The target, a yersiniabactin siderophore biosynthetic protein from Enterobacteriaceae (possibly one domain of it): MGNLHVEGRIKEQINRAGEKIAAAEVESALLRLAEVQDCAVVAAPDTLLGERICAFIIAQQVPTDYQQLRQQLTRMGLSAWKIPDQIEFLDHWPLTAVGKIDKKRLTALAVDRYRHSAQ

The starting binder, a nanobody: QVQLVESGGGPVEAGGSLRLSCAASGRITSDTYMAWFRQAPGKEREFLSVLNWNGNPLSIADSVKGRFTMSRDPAKITVYLQMNGLKPEDTAVYYCAAFDRRRLLYGGGGLDEYDWGQGTQVTVSS

The predicted pose of the binder on its target:
């Protein structure tokens, strides 16, 4: 029997190079950092990994160095393959009409910004 | 569960201002979000703004951007909605809501799963 709602599981998983990573686990680690007011982690398509981990962060302070964020996550014991491949900063969440985070818009933004930086 | 009490509504003339308050009690954690909604007669509840307890508002609806500002009291479990430049179409019952991070990010459940206050009426006359 298929379990669509096994234990209230968060449906946002990222399949990175054959590893299934829970977005909520990465988000929980980020939220422990003093620099992070809020965050949302999405999967974005990646030619090498299948999917990459993209973290969108609303920061408490400016500037925030994303390399320092990656180092902090490592010091906290987050496994190397769970550290975000892409970190993006936003001032506000894109929300749906009912006030929920618009994950489709975040994914599209992750693709656009990654393409922009690769050129 | 979070208990919420809105106040500060009432009659106001077009162009005027009101400041709504929402006092919260109960189980409030760093994962708790607070939001303002409104509901005009015969319409669905409309999202206005949301914040978490770590900082500034995380979003505001386009329909009220530039006129409404959500804020919180850092010393209390209270959020505010400052409403400027009020128009007759802003007439509605204004509701405070509380919910956890899961409901903002992952879309589980509908609005009936939020904790709601009883609402405060705002009536804007021309």
């Amino acid at each position: 029997m298929g379990n669509l709602h096994v234990e209230g599981r968060i449906k946002e998983q990222i399949n990175r190079a054959g590893e299934k990573i829970a977005a909520a686990e990465v988000e929980s680690a980020l939220l422990r950092l003093a620099e992070v007011q809020d965050c949302a982690v999405v999967a974005a398509p990646d030619t090498l990994l299948g999917e990459r981990i993209c973290a969108f962060i609303i920061a408490q302070q400016v500037p925030t160095d994303y390399q320092q964020l990656r180092q902090q996550l490592t010091r906290m014991g987050l496994s190397a393959w769970k550290i975000p491949d892409q970190i993006e900063f936003l001032d506000h969440w894109p929300l749906t009409a009912v006030g929920k985070i618009d994950k489709k818009r975040l994914t599209a933004l992750a693709v656009d910004r990654y393409r922009h930086s690769a050129q | 569960q979070v208990q919420l009490v809105e106040s500060g509504g009432g009659p106001v003339e077009a162009g005027g201002s009101l400041r709504l308050s929402c006092a919260a009690s109960g189980r409030i954690t760093s994962d708790t979000y607070m939001a303002w909604f409104r509901q005009a007669p015969g319409k669905e509840r409309e999202f206005l703004s949301v914040l978490n307890w770590n900082g500034n508002p995380l979003s505001i609806a386009d329909s009220v951007k530039g006129r409404f500002t959500m804020s919180r009291d850092p010393a209390k479990i209270t959020v505010y909605l400052q409403m400027n430049g009020l128009k007759p179409e802003d007439t509605a019952v204004y509701y405070c809501a509380a919910f956890d991070r899961r409901r903002l990010l992952y879309g589980g459940g509908g609005l009936d799963e939020y904790d709601w206050g009883q609402g405060t009426q705002v009536t804007v006359s021309s």

The site on the target combines acidic E12, E27 and D38 with a loop bearing hydrophobic W93, L95, V98 and I101 and basic K100. The binder meets it mainly through CDR2 and CDR3. Numbering is sequential along each chain and follows no antibody scheme. All structures and outcomes here are computed predictions, not measurements.

What does L104->V do in the binder's CDR3? The candidate ranks worse than the start. Valine still rests against target I101 but loses leucine's backbone hydrogen bond to it, perhaps because the shorter side chain seats the loop less well.

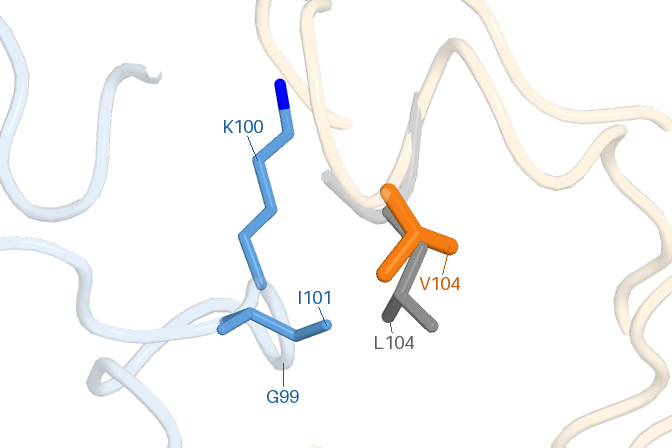
L104->V, with the old side chain gray, the new one orange, and target G99, K100 and I101 blue. In every panel, a dashed line is a polar contact in that particular model; only those that persist from model to model count as bonds in the text.

How does L104->F/L105->A fare? It is predicted to bind far worse. Both leucines lie against target I101 in the incumbent, the best design so far. The candidate cannot be placed reliably, so there are no new contacts to explain the result or separate the edits.

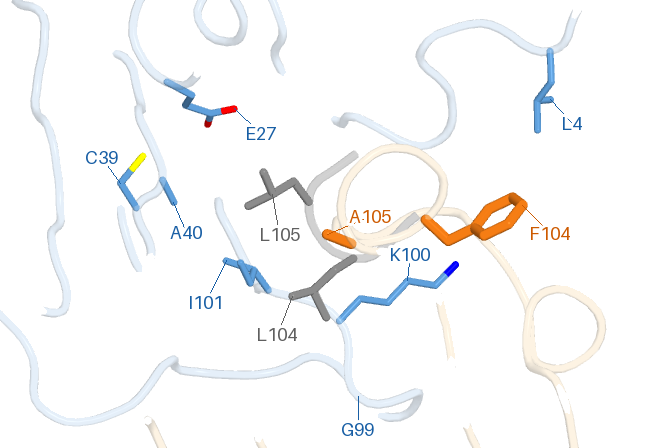
L104->F/L105->A near target A40, K100 and I101.

What about a charge, L104->E? The predicted effect is strongly negative, and no dependable binding mode emerges. A carboxylate probably suits the hydrocarbon side chain of target I101 much less than leucine does.

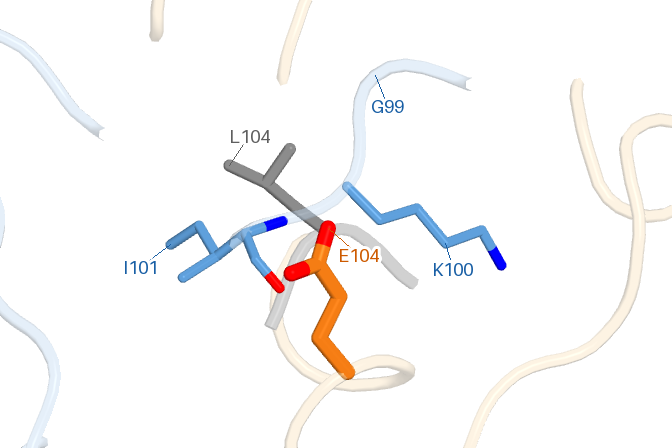
L104->E laid onto the earlier design's pose, beside target G99, K100 and I101.

What follows from Y33->R/N54->Y, in CDR1 and CDR2? The modelled interface deteriorates sharply. In the incumbent, Y33 hydrogen-bonds to target D38, and N54 to target Q60 and the backbone of Q37. The candidate has no trustworthy placement; either edit could disturb these polar contacts.

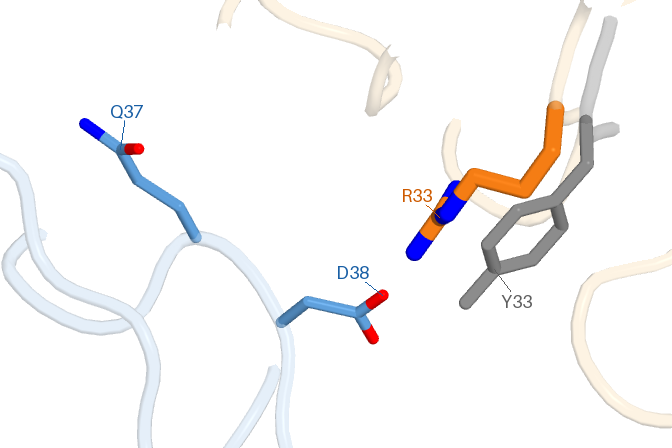
Y33->R beside target Q37 and D38.

How does L104->F do alone? It ranks better and becomes the incumbent. Phenylalanine keeps the packing and backbone bond with target I101 and also reaches W93, L95 and K100, suggesting that its ring fills a surface leucine leaves uncovered. Nearby, binder L111 gains contact with target V98, while CDR2 gives up hydrogen bonds to Q37 and Q60.

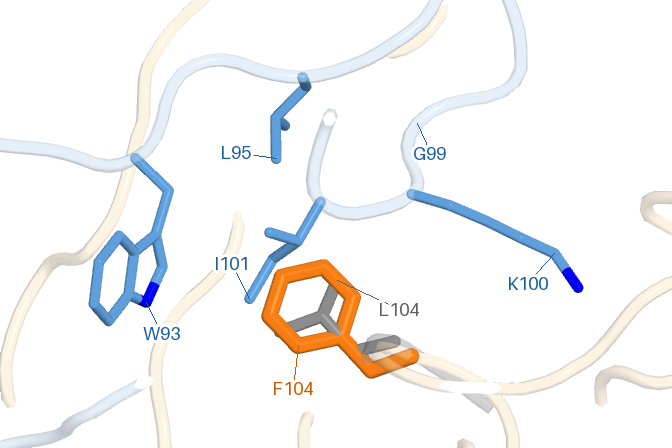
L104->F among target W93, L95, K100 and I101.

What happens with R101->Y in CDR3? The candidate is expected to be a much weaker binder. Tyrosine preserves the packing against target E27 and L31 and the hydrogen bond to the C39 backbone. However, arginine's salt bridges to E27 and D38 give way to a hydrogen bond with E27, so the missing positive charge is the likely cause.

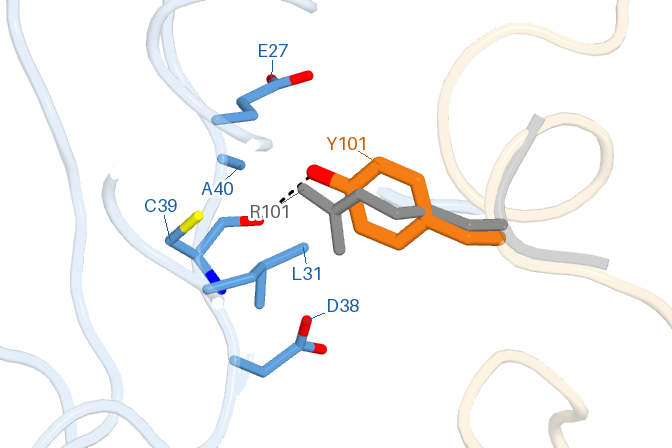
R101->Y among target E27, L31, D38 and C39.

Where does P57->L/R103->A lead? The modelled interface improves, and both edits are carried forward. In CDR2, leucine lies against target H92, whereas proline has no lasting partner. In CDR3, arginine only grazes target K100, while alanine's backbone hydrogen-bonds to it, conceivably helped by the removal of a like charge. Binder Y114 also gains a bond to the target's G99 backbone, as G107 and G109 lose theirs to K100. Neither edit can be credited alone.

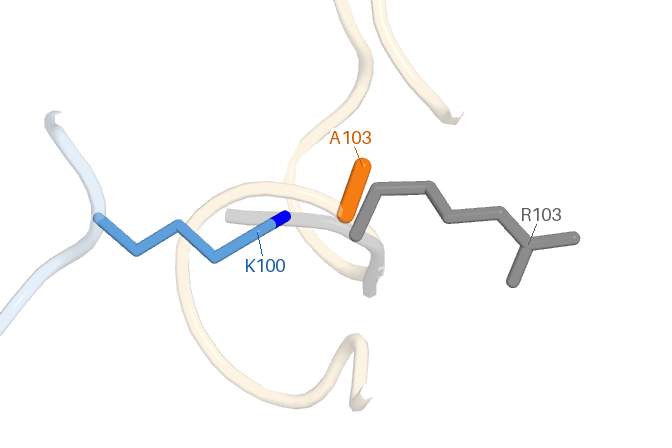
R103->A beside target K100.

What is the effect of L111->G/E113->D, further along CDR3? This candidate is predicted to bind better and takes over as the incumbent. Glycine gives up leucine's contact with target V98, and aspartate keeps the salt bridge to target K100 on a shorter side chain. Binder F37 now meets target G99, and binder Y114 leans on K100. Smaller residues may let this region settle closer, though the separate contributions are unknown.

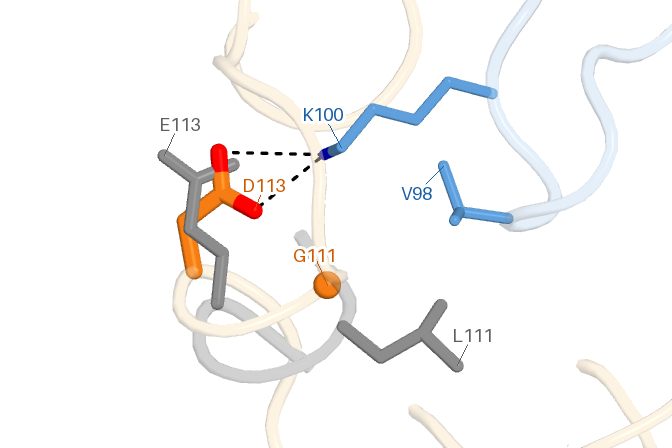
L111->G/E113->D near target V98 and K100.

How does L57->F compare? It ranks worse. Leucine sits against target H92, but phenylalanine only brushes it, so the rigid ring seems a poorer fit.

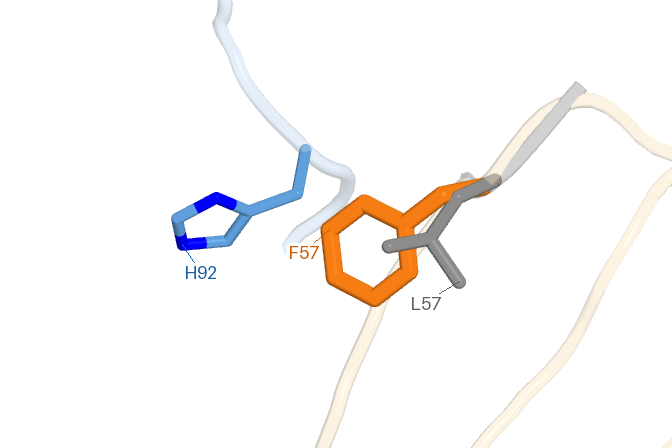
L57->F beside target H92.

What comes of R101->L/G108->N? Predicted binding is far worse, with no reliable arrangement of the complex. Leucine cannot form arginine's salt bridges to target E27 and D38. That is a plausible cause, but replacing G108, whose backbone bonds to target K100, may also contribute.

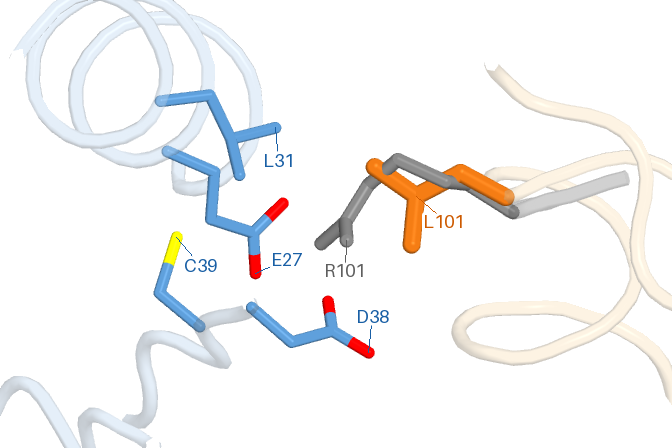
R101->L among target E27, L31, D38 and C39.

And G108->Q/G109->F? The predicted effect is negative. Position 108 keeps its backbone bond to target K100, and position 109 still only skims V98 and K100, so the contacts do not explain the loss. The loop may need glycine's conformational freedom.

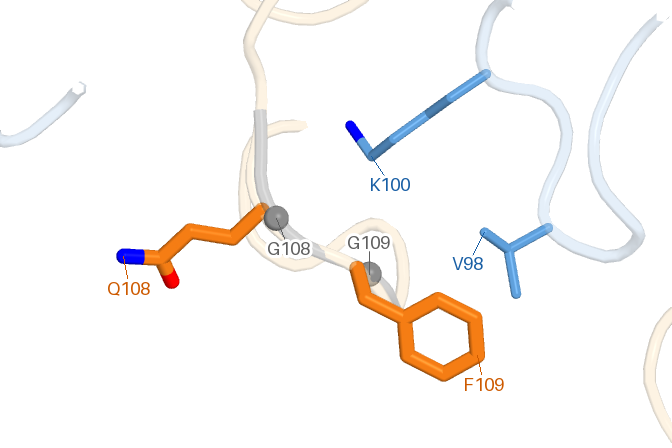
G108->Q/G109->F near target V98 and K100.

How does R101->N/G108->E turn out? It ranks far worse, and its position on the target is uncertain. Asparagine is polar but lacks the reach and charge with which arginine engages target E27 and D38. The glycine that bonds to target K100 is also replaced, so the blame cannot be divided.

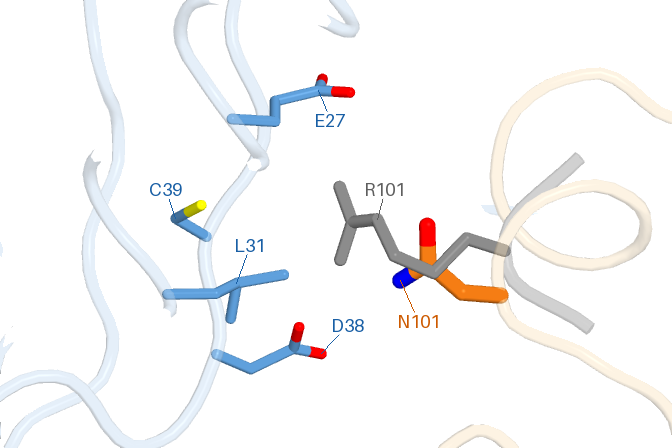
R101->N among target E27, L31, D38 and C39.

What does R102->A/G111->L change? The ranking is about the same, and the incumbent stays. Alanine loses the salt bridge to target E12, while leucine packs against target K100 and the backbone of binder G110 bonds to that lysine. The effects may cancel, or each may be small.

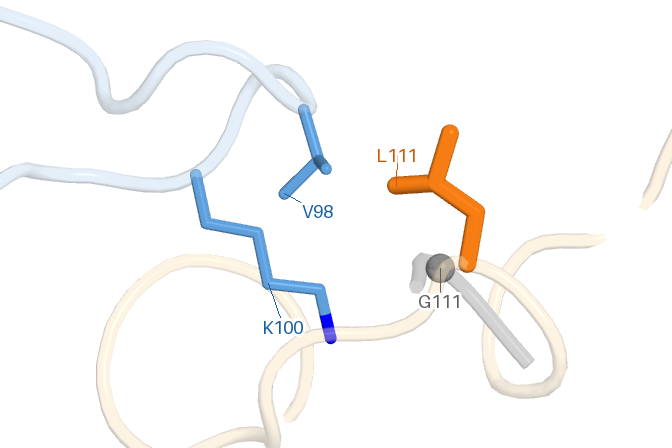
G111->L near target V98 and K100.

What results from Y114->P, late in CDR3? The modelled interface deteriorates badly. Tyrosine lies along target K100 and hydrogen-bonds to the G99 backbone; proline does neither. The binder shifts, A103 loses its bond to K100, and F104 leaves target W93 and K100. Proline's constrained backbone may spread the disturbance through the loop.

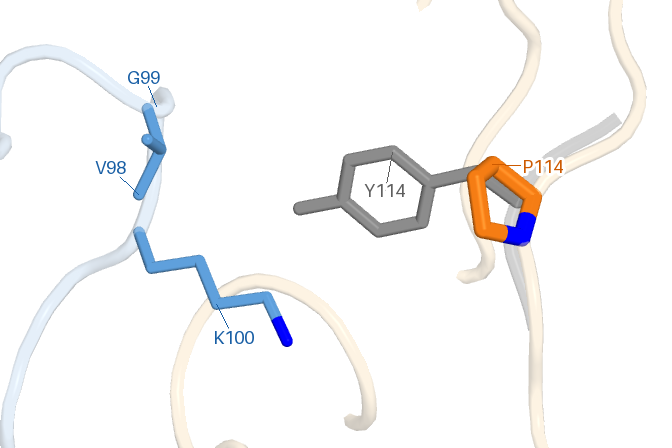
Y114->P near target V98, G99 and K100.

How does L58->E/L105->W perform? A much weaker binder is expected, and no credible complex is found. In the incumbent, L58 touches target D38, I58 and W93 and pairs backbones with W93, while L105 fits against target A40, I101 and K103. Glutamate could be repelled by D38, tryptophan could be too bulky, or both.

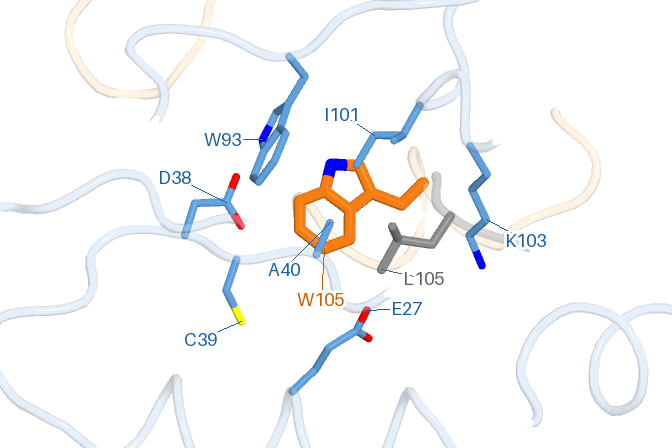
L105->W among target A40, W93, I101 and K103.

What about L105->A/Y114->F? Predicted binding is essentially unchanged, so the incumbent remains. Alanine loses most of leucine's packing; phenylalanine stays against target K100 but lacks the hydroxyl that bonds to G99. Binder A103 also loses its bond to K100, though new bonds from binder Y106 to target A24 and from binder G110 to K100 may compensate. F104 with A105 is tolerated here, unlike in the starting design, which suggests that the surrounding sequence matters.

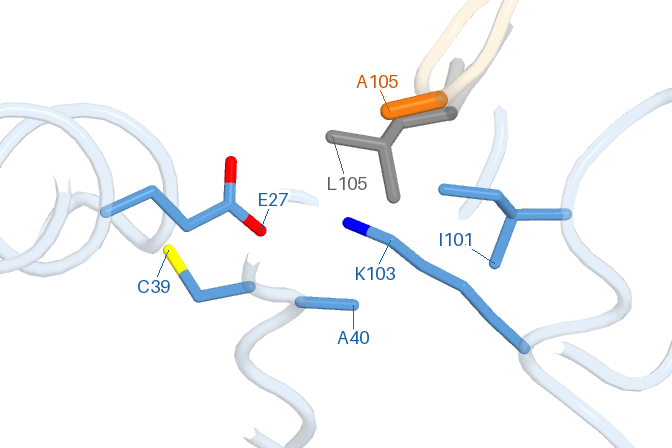
L105->A near target A40, I101 and K103.

What happens when A103->R/F104->L restores two starting residues? The candidate ranks far worse. Position 103 loses its backbone bond to target K100, and leucine holds target I101 without reaching W93, L95 or K100. The salt bridges from binder R101 to target E27 and from binder D113 to K100 also disappear. This fits the earlier gain from phenylalanine, although arginine may share responsibility.

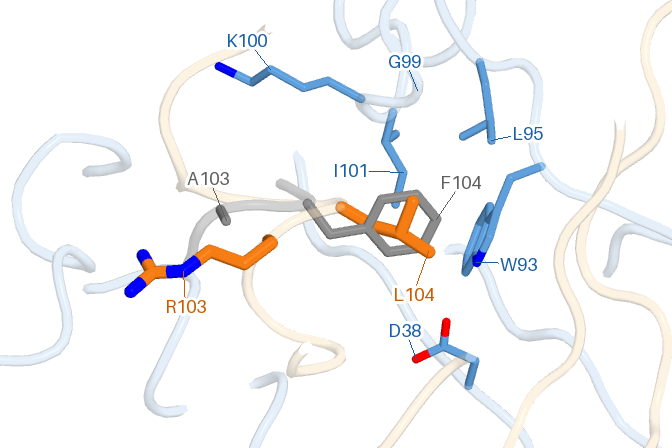
A103->R/F104->L among target W93, L95, K100 and I101.

What does F104->I do? Its predicted effect is strongly negative. Isoleucine keeps the packing and backbone bond with target I101 but loses W93, L95 and K100, and binder L58 also stops packing against W93. Hydrophobicity alone seems insufficient here without the breadth of the ring.

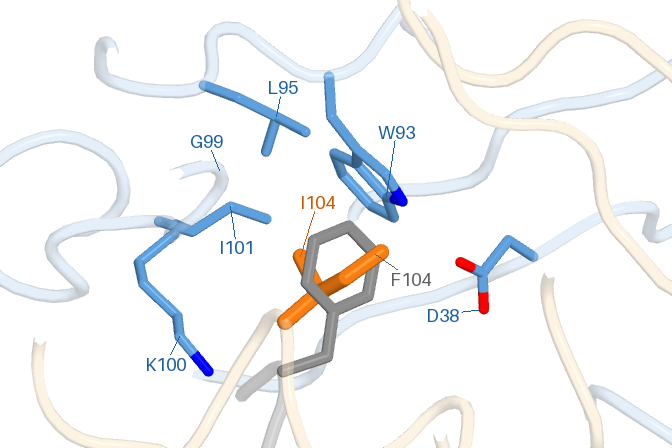
F104->I among target W93, L95, K100 and I101.

The best design overall carries P57->L/R103->A/L104->F/L111->G/E113->D. It ranks far better than the start, and its interface is predicted with confidence.

Its sequence: QVQLVESGGGPVEAGGSLRLSCAASGRITSDTYMAWFRQAPGKEREFLSVLNWNGNLLSIADSVKGRFTMSRDPAKITVYLQMNGLKPEDTAVYYCAAFDRRAFLYGGGGGDDYDWGQGTQVTVSS

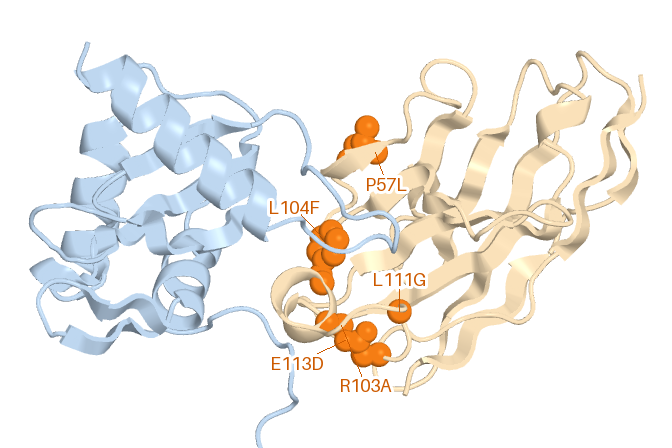
The final complex, with the target pale blue, the binder pale orange and the side chains that differ from the start as orange spheres.

Against this target, the predictions favor a binder with two CDR3 anchors: a long, positive R101 between target E27 and D38, and an aromatic F104 across target W93, L95, K100 and I101. Around target K100, they favor a ring at binder position 114, an acid at 113 and small residues nearby, though most of that evidence comes from paired edits. In CDR2, they favor leucine at 57 against target H92, and support keeping hydrophobic L58 against W93, along with the binder's polar contacts to target Q37 and D38. Binder R102 and L105 appear replaceable in some combinations. The changes to avoid are a neutral residue at 101, an aliphatic or acidic one at 104, proline at 114, phenylalanine at 57, and larger side chains in place of the glycine pair at 108 and 109.